User: The target is a carrier domain-containing protein from Nocardia, possibly just one domain of it: MNRAEVVAEIFALIKRFLPEYEGGNDESISFTAAGVDSLTTVDLIVASESKFGVEIPDTELPKLTTVSDLADYVMQHESDESGAA
The starting binder is an antibody Fv: VH: EVQLVQSGAEVKKPGSSVKVSCKASGYRVSLYILHWVRQAPGQSLEWIGYILPRLGKLDYNQKFKNRATLTVDNPTNTAYMELSSLRSEDTAFYYCVNITVEGSYWGQGTLVTVSS VL: DIQLTQSPSTLSASVGDRVTITCRASESISALLKNRRTWFQQKPGKAPKLLMYATSILASGVPSRFSGSGSGTEFTLTISSLQPDDFATYYCQQNYEDRLSFGQGTKVEVK

The two are predicted to dock like this:
């Protein structure tokens, strides 16, 4: 899965958890500015781990503040199931 | 399955403190947002605050921020709400509630009675 | 914080009646905030039960006679044909930046 596809899938998850989401697809937007509250963040992380076959340790979560940050993390760890422990 | 089991009813005197426990089973309490809500007998629901250890987040209703303390003990998978400087108007059922985007799971409630 | 006002405070109704409860927010609600407009049902001696989320989406196991809608600062809960199990108190709720606000409740009781 290339990075553009990963970004698109992350926005698809945002739209699932925020059905009234009317923002664009600017991956540099912070989750807070997009209206992704803590509730949505938790469900987004769990769904992203499943969708992309990655694990996101609690120590990494504070660093993932934008869609771009999450996509970069996925690209760095997605290579196959061996990268998701 | 997700289950939240709270500590039993308490009778307290004005000026004292109470600490209500909320033990989670079926999930790790630190991973999801946990709200505390109270309801005085015959009255509406009132939000106290939330804790979300996974994201390092904690917030309180302004009404309670100088008297309420929310914590989580990871080894026992138990959340706590402590309320200090109790008054008679603090008499209420206190609930912990786990909220997801698409659902909610409530503790059974803990009656705290404050009387002179 | 957002203040929520429900109307009516008490509603007397018979089985089979159509019932509508309204919740009004003190501040303008953006499209994003519509995702966090919720209804709870509560019976005496029980914790509240999630009925509806995201303004109009039924929670799992909730009968289709319940429906929700909303625009602007108002959102409503409708019961199309009241059943004996529906006599309860209903609370609207808004989540804004993880802070919760509750309406004062609407008691639906037997006429």
């Amino acid at each position: 899965m290339n990075r553009a596809e990963v970004v698109a899938e992350i926005f698809a998850l945002i739209k699932r958890f925020l059905p009234e989401y009317e923002g664009g697809n600017d991956e540099s937007i912070s989750f807070t500015a997009a209206g992704v509250d803590s509730l949505t963040t938790v469900d987004l992380i769990v769904a992203s781990e499943s969708k992309f076959g990655v694990e996101i340790p609690d120590t990494e979560l504070p660093k993932l503040t934008t869609v771009s940050d999450l996509a970069d993390y996925v690209m760095q760890h997605e290579s196959d199931e061996s990268g998701a422990a | 399955e997700v289950q939240l089991v709270q500590s039993g009813a308490e009778v307290k005197k004005p000026g004292s403190s109470v600490k209500v426990s909320c033990k989670a089973s079926g999930y790790r309490v630190s991973l999801y947002i946990l709200h505390w809500v109270r309801q005085a007998p015959g009255q509406s629901l009132e939000w106290i605050g939330y804790i979300l250890p996974r994201l390092g987040k904690l917030d309180y209703n302004q009404k309670f921020k100088n008297r309420a303390t929310l914590t989580v003990d990871n080894p026992t998978n138990t959340a706590y709400m402590e309320l200090s400087s109790l008054r008679s108007e603090d008499t209420a059922f206190y609930y912990c509630v786990n909220i997801t985007v698409e659902g909610s799971y409530w503790g059974q409630g803990t009656l705290v009675t404050v009387s002179s | 914080d957002i203040q929520l006002t429900q109307s009516p405070s008490t509603l007397s109704a018979s089985v089979g009646d159509r019932v509508t409860i309204t919740c009004r927010a003190s501040e303008s609600i953006s499209a994003l905030l519509k995702n966090r407009r919720t209804w709870f049902q509560q019976k005496p001696g029980k914790a509240p039960k999630l009925l509806m989320y995201a303004t109009s989406i039924l929670a799992s196991g909730v009968p289709s006679r319940f429906s929700g809608s909303g625009s602007g600062t108002e959102f409503t809960l409708t019961i199309s044909s009241l059943q004996p199990d529906d006599f309860a108190t209903y609370y609207c709720q808004q989540n804004y930046e993880d802070r919760l606000s509750f309406g004062q409740g609407t008691k639906v009781e037997v006429k």
Where do they meet?

Reply: The heavy chain (HC) covers target Phe17, Leu39, Val42 and Leu61 and forms salt bridges with Arg16 and Asp58. The light chain (LC) meets the target's Leu18 to Glu20 loop and Asp37 to Thr40. Binder residues carry HC or LC, unprefixed residues are the target's, and numbering is sequential along each chain. All structures and binding effects here are computed estimates, untested by experiment.

User: LC Leu32 grazes Tyr21 and Gly35, and LC Lys34 rests on Glu20. If we make LC Leu32Met + LC Lys34Arg, do we lose affinity?

Reply: No, we are predicted to gain it, and this candidate becomes the parent sequence for further changes. Methionine packs against Tyr21 and Gly35, while arginine adds a salt bridge to Glu20. Either could explain the gain.

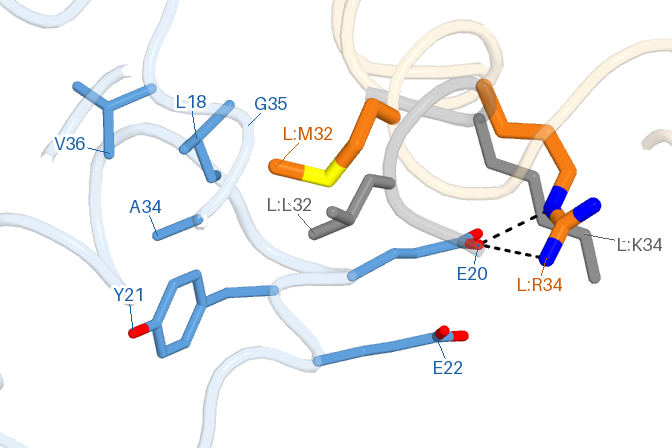
LC Leu32Met + LC Lys34Arg near Glu20, Tyr21 and Gly35, with old side chains gray, new ones orange and target residues blue. In every panel, a dashed line is a polar contact in that particular model; the discussion ignores those that don't recur across predictions.

User: HC Tyr32 lies against Val42 and Val46. HC Val101 touches Phe17, Leu39 and Asp43, with a backbone hydrogen bond to Asp43. Would HC Tyr32Phe + HC Val101Leu be preferred over the parent sequence?

Reply: No, the parent is predicted to bind far better. The candidate has no reliable placement, so its contacts are unknown. Leucine may be too long for the space valine fills.

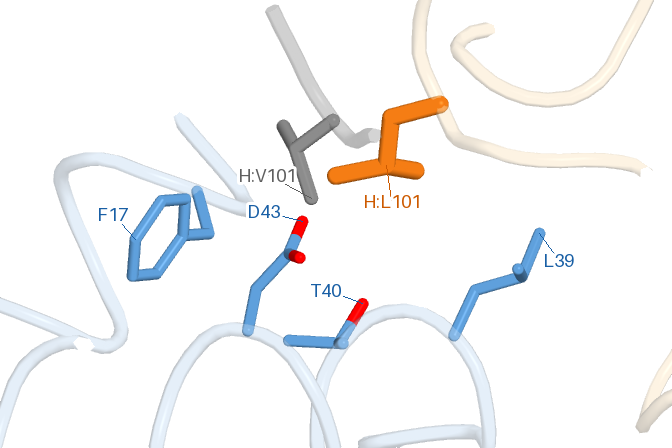
HC Val101Leu beside Phe17, Leu39 and Asp43.

User: HC Leu31 brushes Val42 alongside HC Tyr32, HC Glu102 pairs with Arg16, and LC Ile57 touches Pro19. Would HC Leu31Tyr + HC Tyr32Asn + HC Glu102Tyr + LC Ile57Val be worth keeping?

Reply: No, predicted binding declines sharply, and no convincing complex forms. Removing both a salt bridge and aromatic packing is a plausible cause.

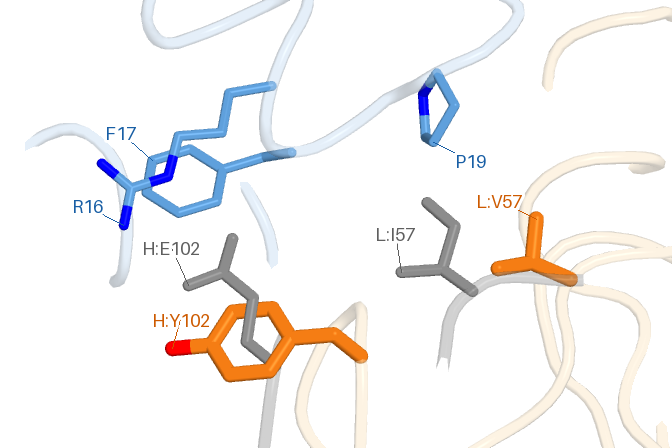
HC Glu102Tyr + LC Ile57Val with Arg16, Phe17 and Pro19.

User: HC Arg54 pairs with Glu49 and Asp58, HC Leu55 skims Thr41, and LC Asn35 lines the Glu20 loop, hydrogen bonding to its backbone. Does HC Tyr32Arg + HC Arg54Met + HC Leu55Glu + LC Asn35Thr weaken or strengthen association?

Reply: It weakens it greatly in the model. HC Arg32 keeps the valine contacts and pairs with Asp43, but methionine retains only Leu61, and threonine hardly reaches Glu20. The lost polar bonds probably outweigh the new ones.

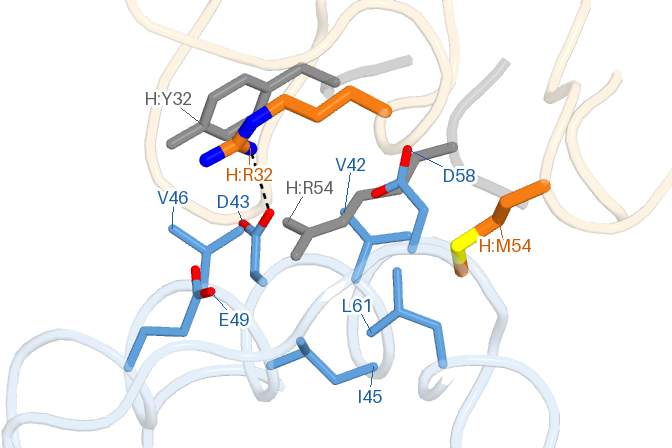
HC Arg54Met + HC Tyr32Arg around Val42, Asp43, Glu49 and Asp58.

User: LC Arg34 pairs with Glu20, while LC Arg36 pairs with Asp37 and hydrogen bonds to Thr40 and the Phe17 backbone. With HC Tyr32Asp + LC Arg34Lys + LC Asn35Arg + LC Arg36Asn, do we lose affinity?

Reply: Yes, predicted affinity falls steeply, leaving the pose uncertain. Short, neutral asparagine probably cannot replace the LC Arg36 network, though the other changes may also hurt.

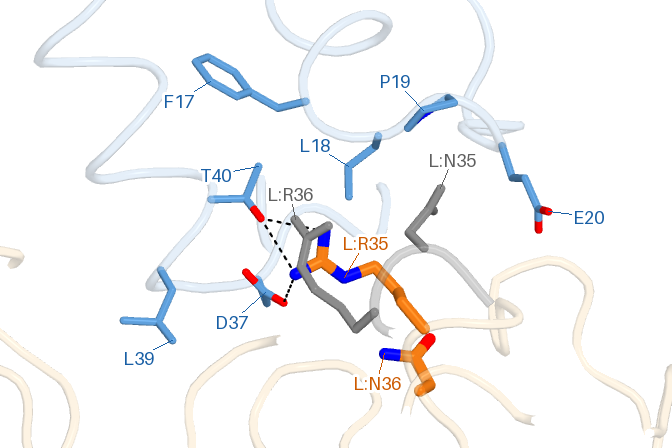
LC Asn35Arg + LC Arg36Asn near Phe17, Glu20, Asp37 and Thr40.

User: LC Asn95 just reaches Leu39. Would LC Arg34Asn + LC Asn95Met, which also replaces Glu20's partner, be preferred?

Reply: No, neither version is predicted to bind better, so the parent stays. Asparagine hydrogen bonds to Glu20 and methionine packs against Leu39, perhaps offsetting the lost salt bridge and reduced packing by LC Asn35.

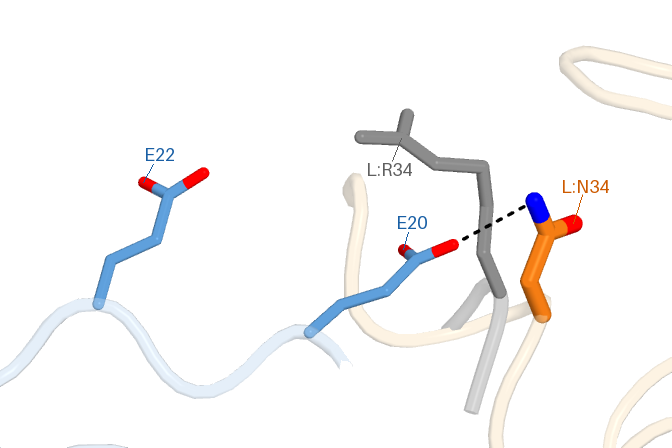
LC Arg34Asn beside Glu20 and Glu22.

User: Would LC Asn35Met + LC Asn95Met be worth keeping? The first asparagine bonds to the Glu20 backbone, and the second grazes Leu39.

Reply: No, modelled binding declines severely, with no dependable pose. Since LC Asn95Met is tolerated in the previous candidate, suspicion falls on LC Met35, whose side chain lacks asparagine's hydrogen-bonding amide.

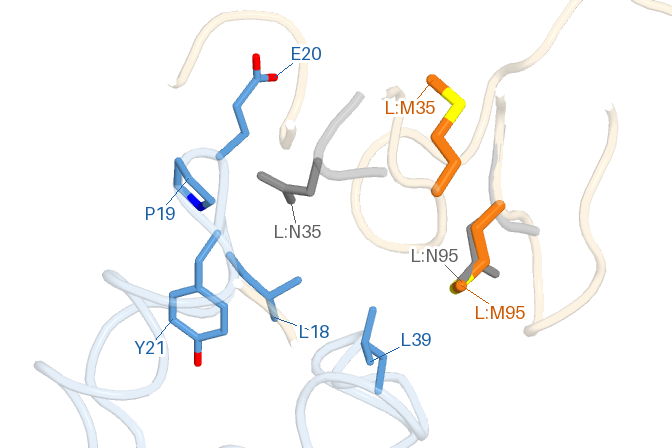
LC Asn35Met + LC Asn95Met laid onto the parent's pose, near Glu20 and Leu39.

User: Take the contacts at Val42, Thr41, Asp37 and Pro19. Does HC Tyr32Gln + HC Leu55Ala + LC Arg36Glu + LC Ile57Gln weaken or strengthen association?

Reply: It is predicted to weaken it greatly, and the binder cannot be placed with confidence. Glutamate at LC 36 would face negatively charged Asp37, making repulsion a likely contributor.

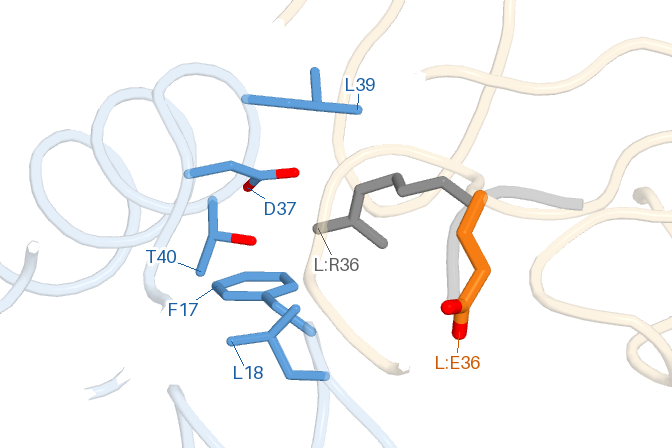
LC Arg36Glu laid onto the parent's pose, near Phe17, Asp37 and Thr40.

User: HC Val101 holds Asp43, and LC Arg34 holds Glu20. If we make HC Val101Ile + LC Arg34Lys, do we lose affinity?

Reply: Yes, computed affinity falls sharply. Isoleucine still touches Phe17 and Leu39 but loses Asp43, and lysine forms no salt bridge. LC Asn35 and LC Arg36 also lose their bonds to the target backbone, suggesting that even conservative changes can shift the whole fit.

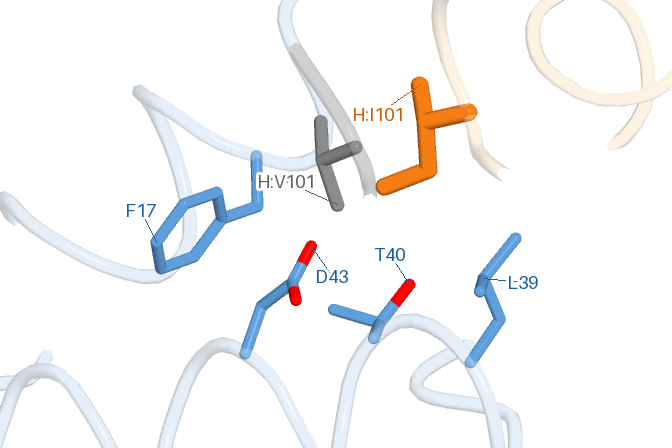
HC Val101Ile among Phe17, Leu39 and Asp43.

User: HC Lys57 hydrogen bonds to Ser38, HC Thr100 skims Leu39 and Asp43, and LC Met32 covers Tyr21 and Gly35. Would HC Lys57Leu + HC Thr100Arg + LC Met32Asn + LC Asn35His be preferred?

Reply: No, the parent is expected to bind better. Those Ser38, Tyr21 and Gly35 interactions fade, as does the Glu20 backbone bond. Arginine gains no salt bridge, so the losses seem largely uncompensated.

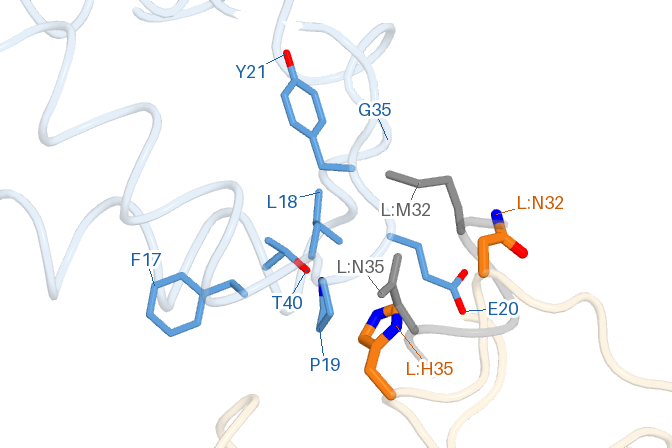
LC Asn35His + LC Met32Asn near Glu20, Tyr21 and Gly35.

User: HC Val101 and LC Arg36 both rest against Leu39. Would HC Val101Tyr + LC Arg36Asn be worth keeping?

Reply: No, predicted binding drops heavily, with no trustworthy pose. Tyrosine may crowd the site, while asparagine removes the charge facing Asp37.

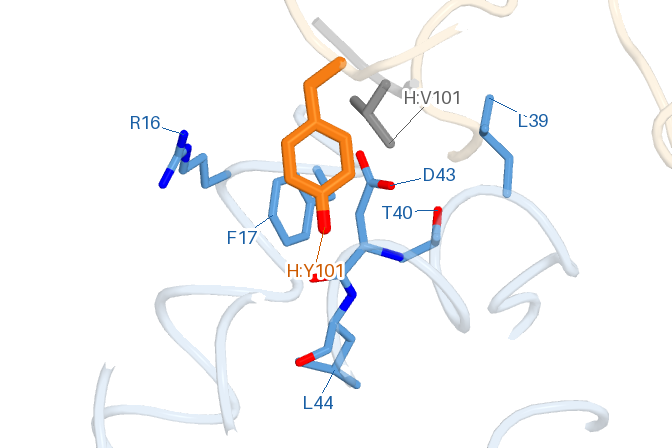
HC Val101Tyr laid onto the parent's pose, among Phe17, Leu39 and Asp43.

User: HC Leu31 only brushes Val42, and HC Gly103 has no steady contact. Does HC Leu31Ala + HC Gly103Ser weaken or strengthen association?

Reply: It strengthens it in the prediction, giving a new parent sequence. Alanine still brushes Val42 and serine finds no steady partner, so the contacts do not explain the gain.

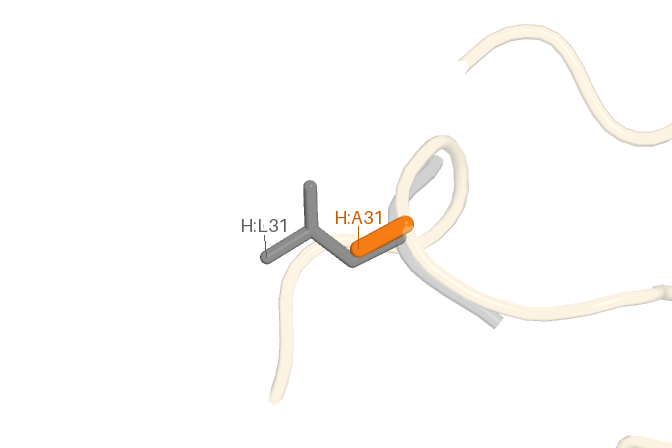
HC Leu31Ala, with no target residue close enough to draw.

User: LC Asn35 bonds to the Glu20 backbone, and LC Asp98 to Ser38. With LC Asn35His + LC Asp98Asn, do we lose affinity?

Reply: Yes, the predicted loss is large. LC Asn98 keeps the Ser38 bond, but histidine has no steady target contact, making it the likelier cause.

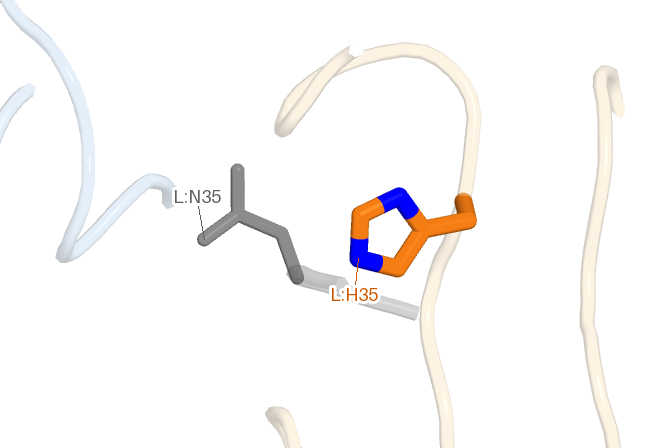
LC Asn35His, with the parent laid onto the new pose and no target residue close enough to draw.

User: LC Met32 now covers Leu18, Tyr21 and Gly35, LC Arg34 pairs with Glu20, and LC Ile57 grazes Pro19. Would HC Ser103Gly + LC Met32Leu + LC Arg34Lys + LC Ile57Lys be preferred?

Reply: No, the parent binds better in the model. LC Lys57 packs against Pro19, but leucine covers only Ala34 and Gly35, and the Glu20 salt bridge disappears. That lost pairing may contribute.

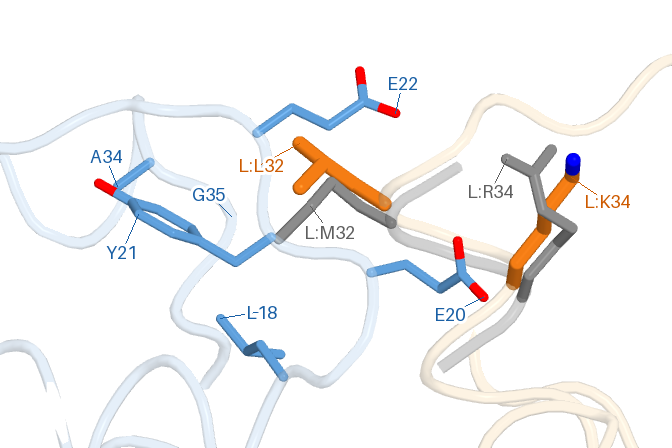
LC Met32Leu + LC Arg34Lys around Glu20, Tyr21, Ala34 and Gly35.

User: LC Ile29 has no steady contact, while HC Val101 sits among Phe17, Leu39 and Asp43. Would HC Val101Thr + LC Ile29Pro + LC Met32Leu + LC Ile57Lys be worth keeping?

Reply: Yes, predicted binding improves, and all four changes enter the parent sequence. Threonine, shaped like valine, keeps its contacts and adds a hydrogen bond to Asp43. LC Leu32 meets Asp37, LC Lys57 meets Pro19, and LC Arg34 gains a salt bridge to Glu22. The added polar bonds plausibly help, though no change is isolated.

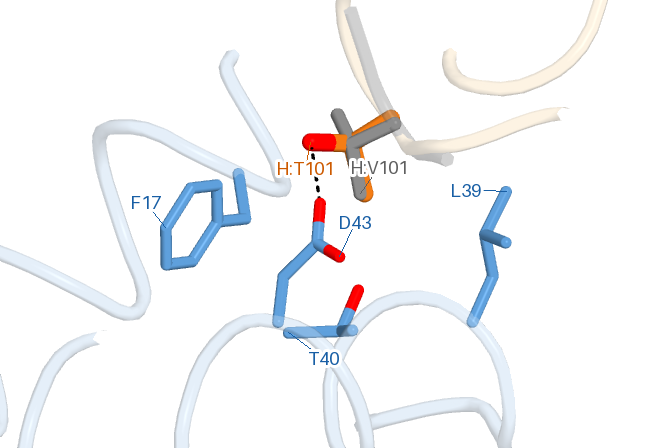
HC Val101Thr beside Phe17, Leu39 and Asp43.

User: HC Tyr32 covers Val42 and Val46, and LC Lys57 touches Pro19. Does HC Tyr32Gln + LC Lys57Arg weaken or strengthen association?

Reply: Neither, by prediction, so the parent stays. Glutamine keeps Val42 and arginine keeps Pro19, suggesting that the aromatic ring and its Val46 contact are dispensable here.

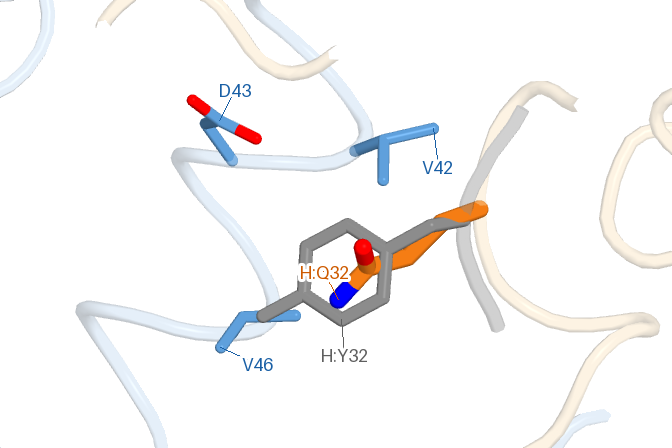
HC Tyr32Gln near Val42, Asp43 and Val46.

User: HC Thr101 bonds to Asp43, and LC Asn35 to the Glu20 backbone. With HC Tyr32Phe + HC Thr100Arg + HC Thr101Phe + LC Asn35His, do we lose affinity?

Reply: Yes, expected affinity falls steeply, and no credible pose emerges. Bulk at HC 101 and histidine at LC 35 are the likeliest causes, given the earlier candidates.

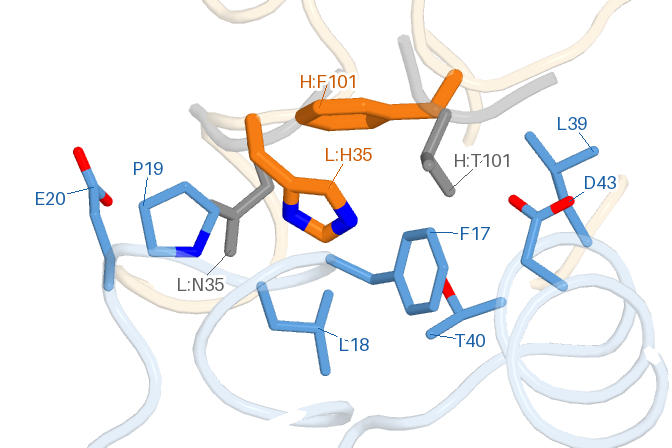
HC Thr101Phe + LC Asn35His near Phe17, Glu20, Leu39 and Asp43.

User: Which design is best overall?

Reply: The current parent sequence: VH: EVQLVQSGAEVKKPGSSVKVSCKASGYRVSAYILHWVRQAPGQSLEWIGYILPRLGKLDYNQKFKNRATLTVDNPTNTAYMELSSLRSEDTAFYYCVNITTESSYWGQGTLVTVSS VL: DIQLTQSPSTLSASVGDRVTITCRASESPSALLRNRRTWFQQKPGKAPKLLMYATSKLASGVPSRFSGSGSGTEFTLTISSLQPDDFATYYCQQNYEDRLSFGQGTKVEVK
Relative to the start, it carries HC Leu31Ala + HC Val101Thr + HC Gly103Ser + LC Ile29Pro + LC Lys34Arg + LC Ile57Lys, with LC 32 back to leucine. It is predicted to bind far better, through a confidently modelled interface.

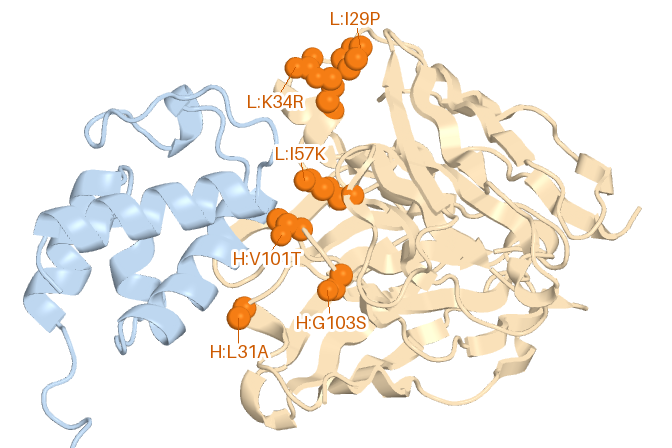
The final complex, with the target pale blue, the binder pale orange and side chains that differ from the start as orange spheres.

User: What does this target want from a binder?

Reply: The predictions favor a compact residue at HC 101, threonine or valine, that fits against Phe17 and Leu39 while bonding to Asp43. Around it, they favor arginines facing acidic residues: LC 36 for Asp37, LC 34 for Glu20 and Glu22, and HC 54 for Glu49 and Asp58. LC Asn35 holds the Glu20 backbone, and HC Glu102 complements Arg16. HC 32 and LC 57 appear more permissive.

They argue against enlarging HC 101, replacing LC Asn35, removing the positive charge at LC 36, or treating lysine as equivalent to arginine at LC 34. Because every candidate combines changes, these preferences remain inferences.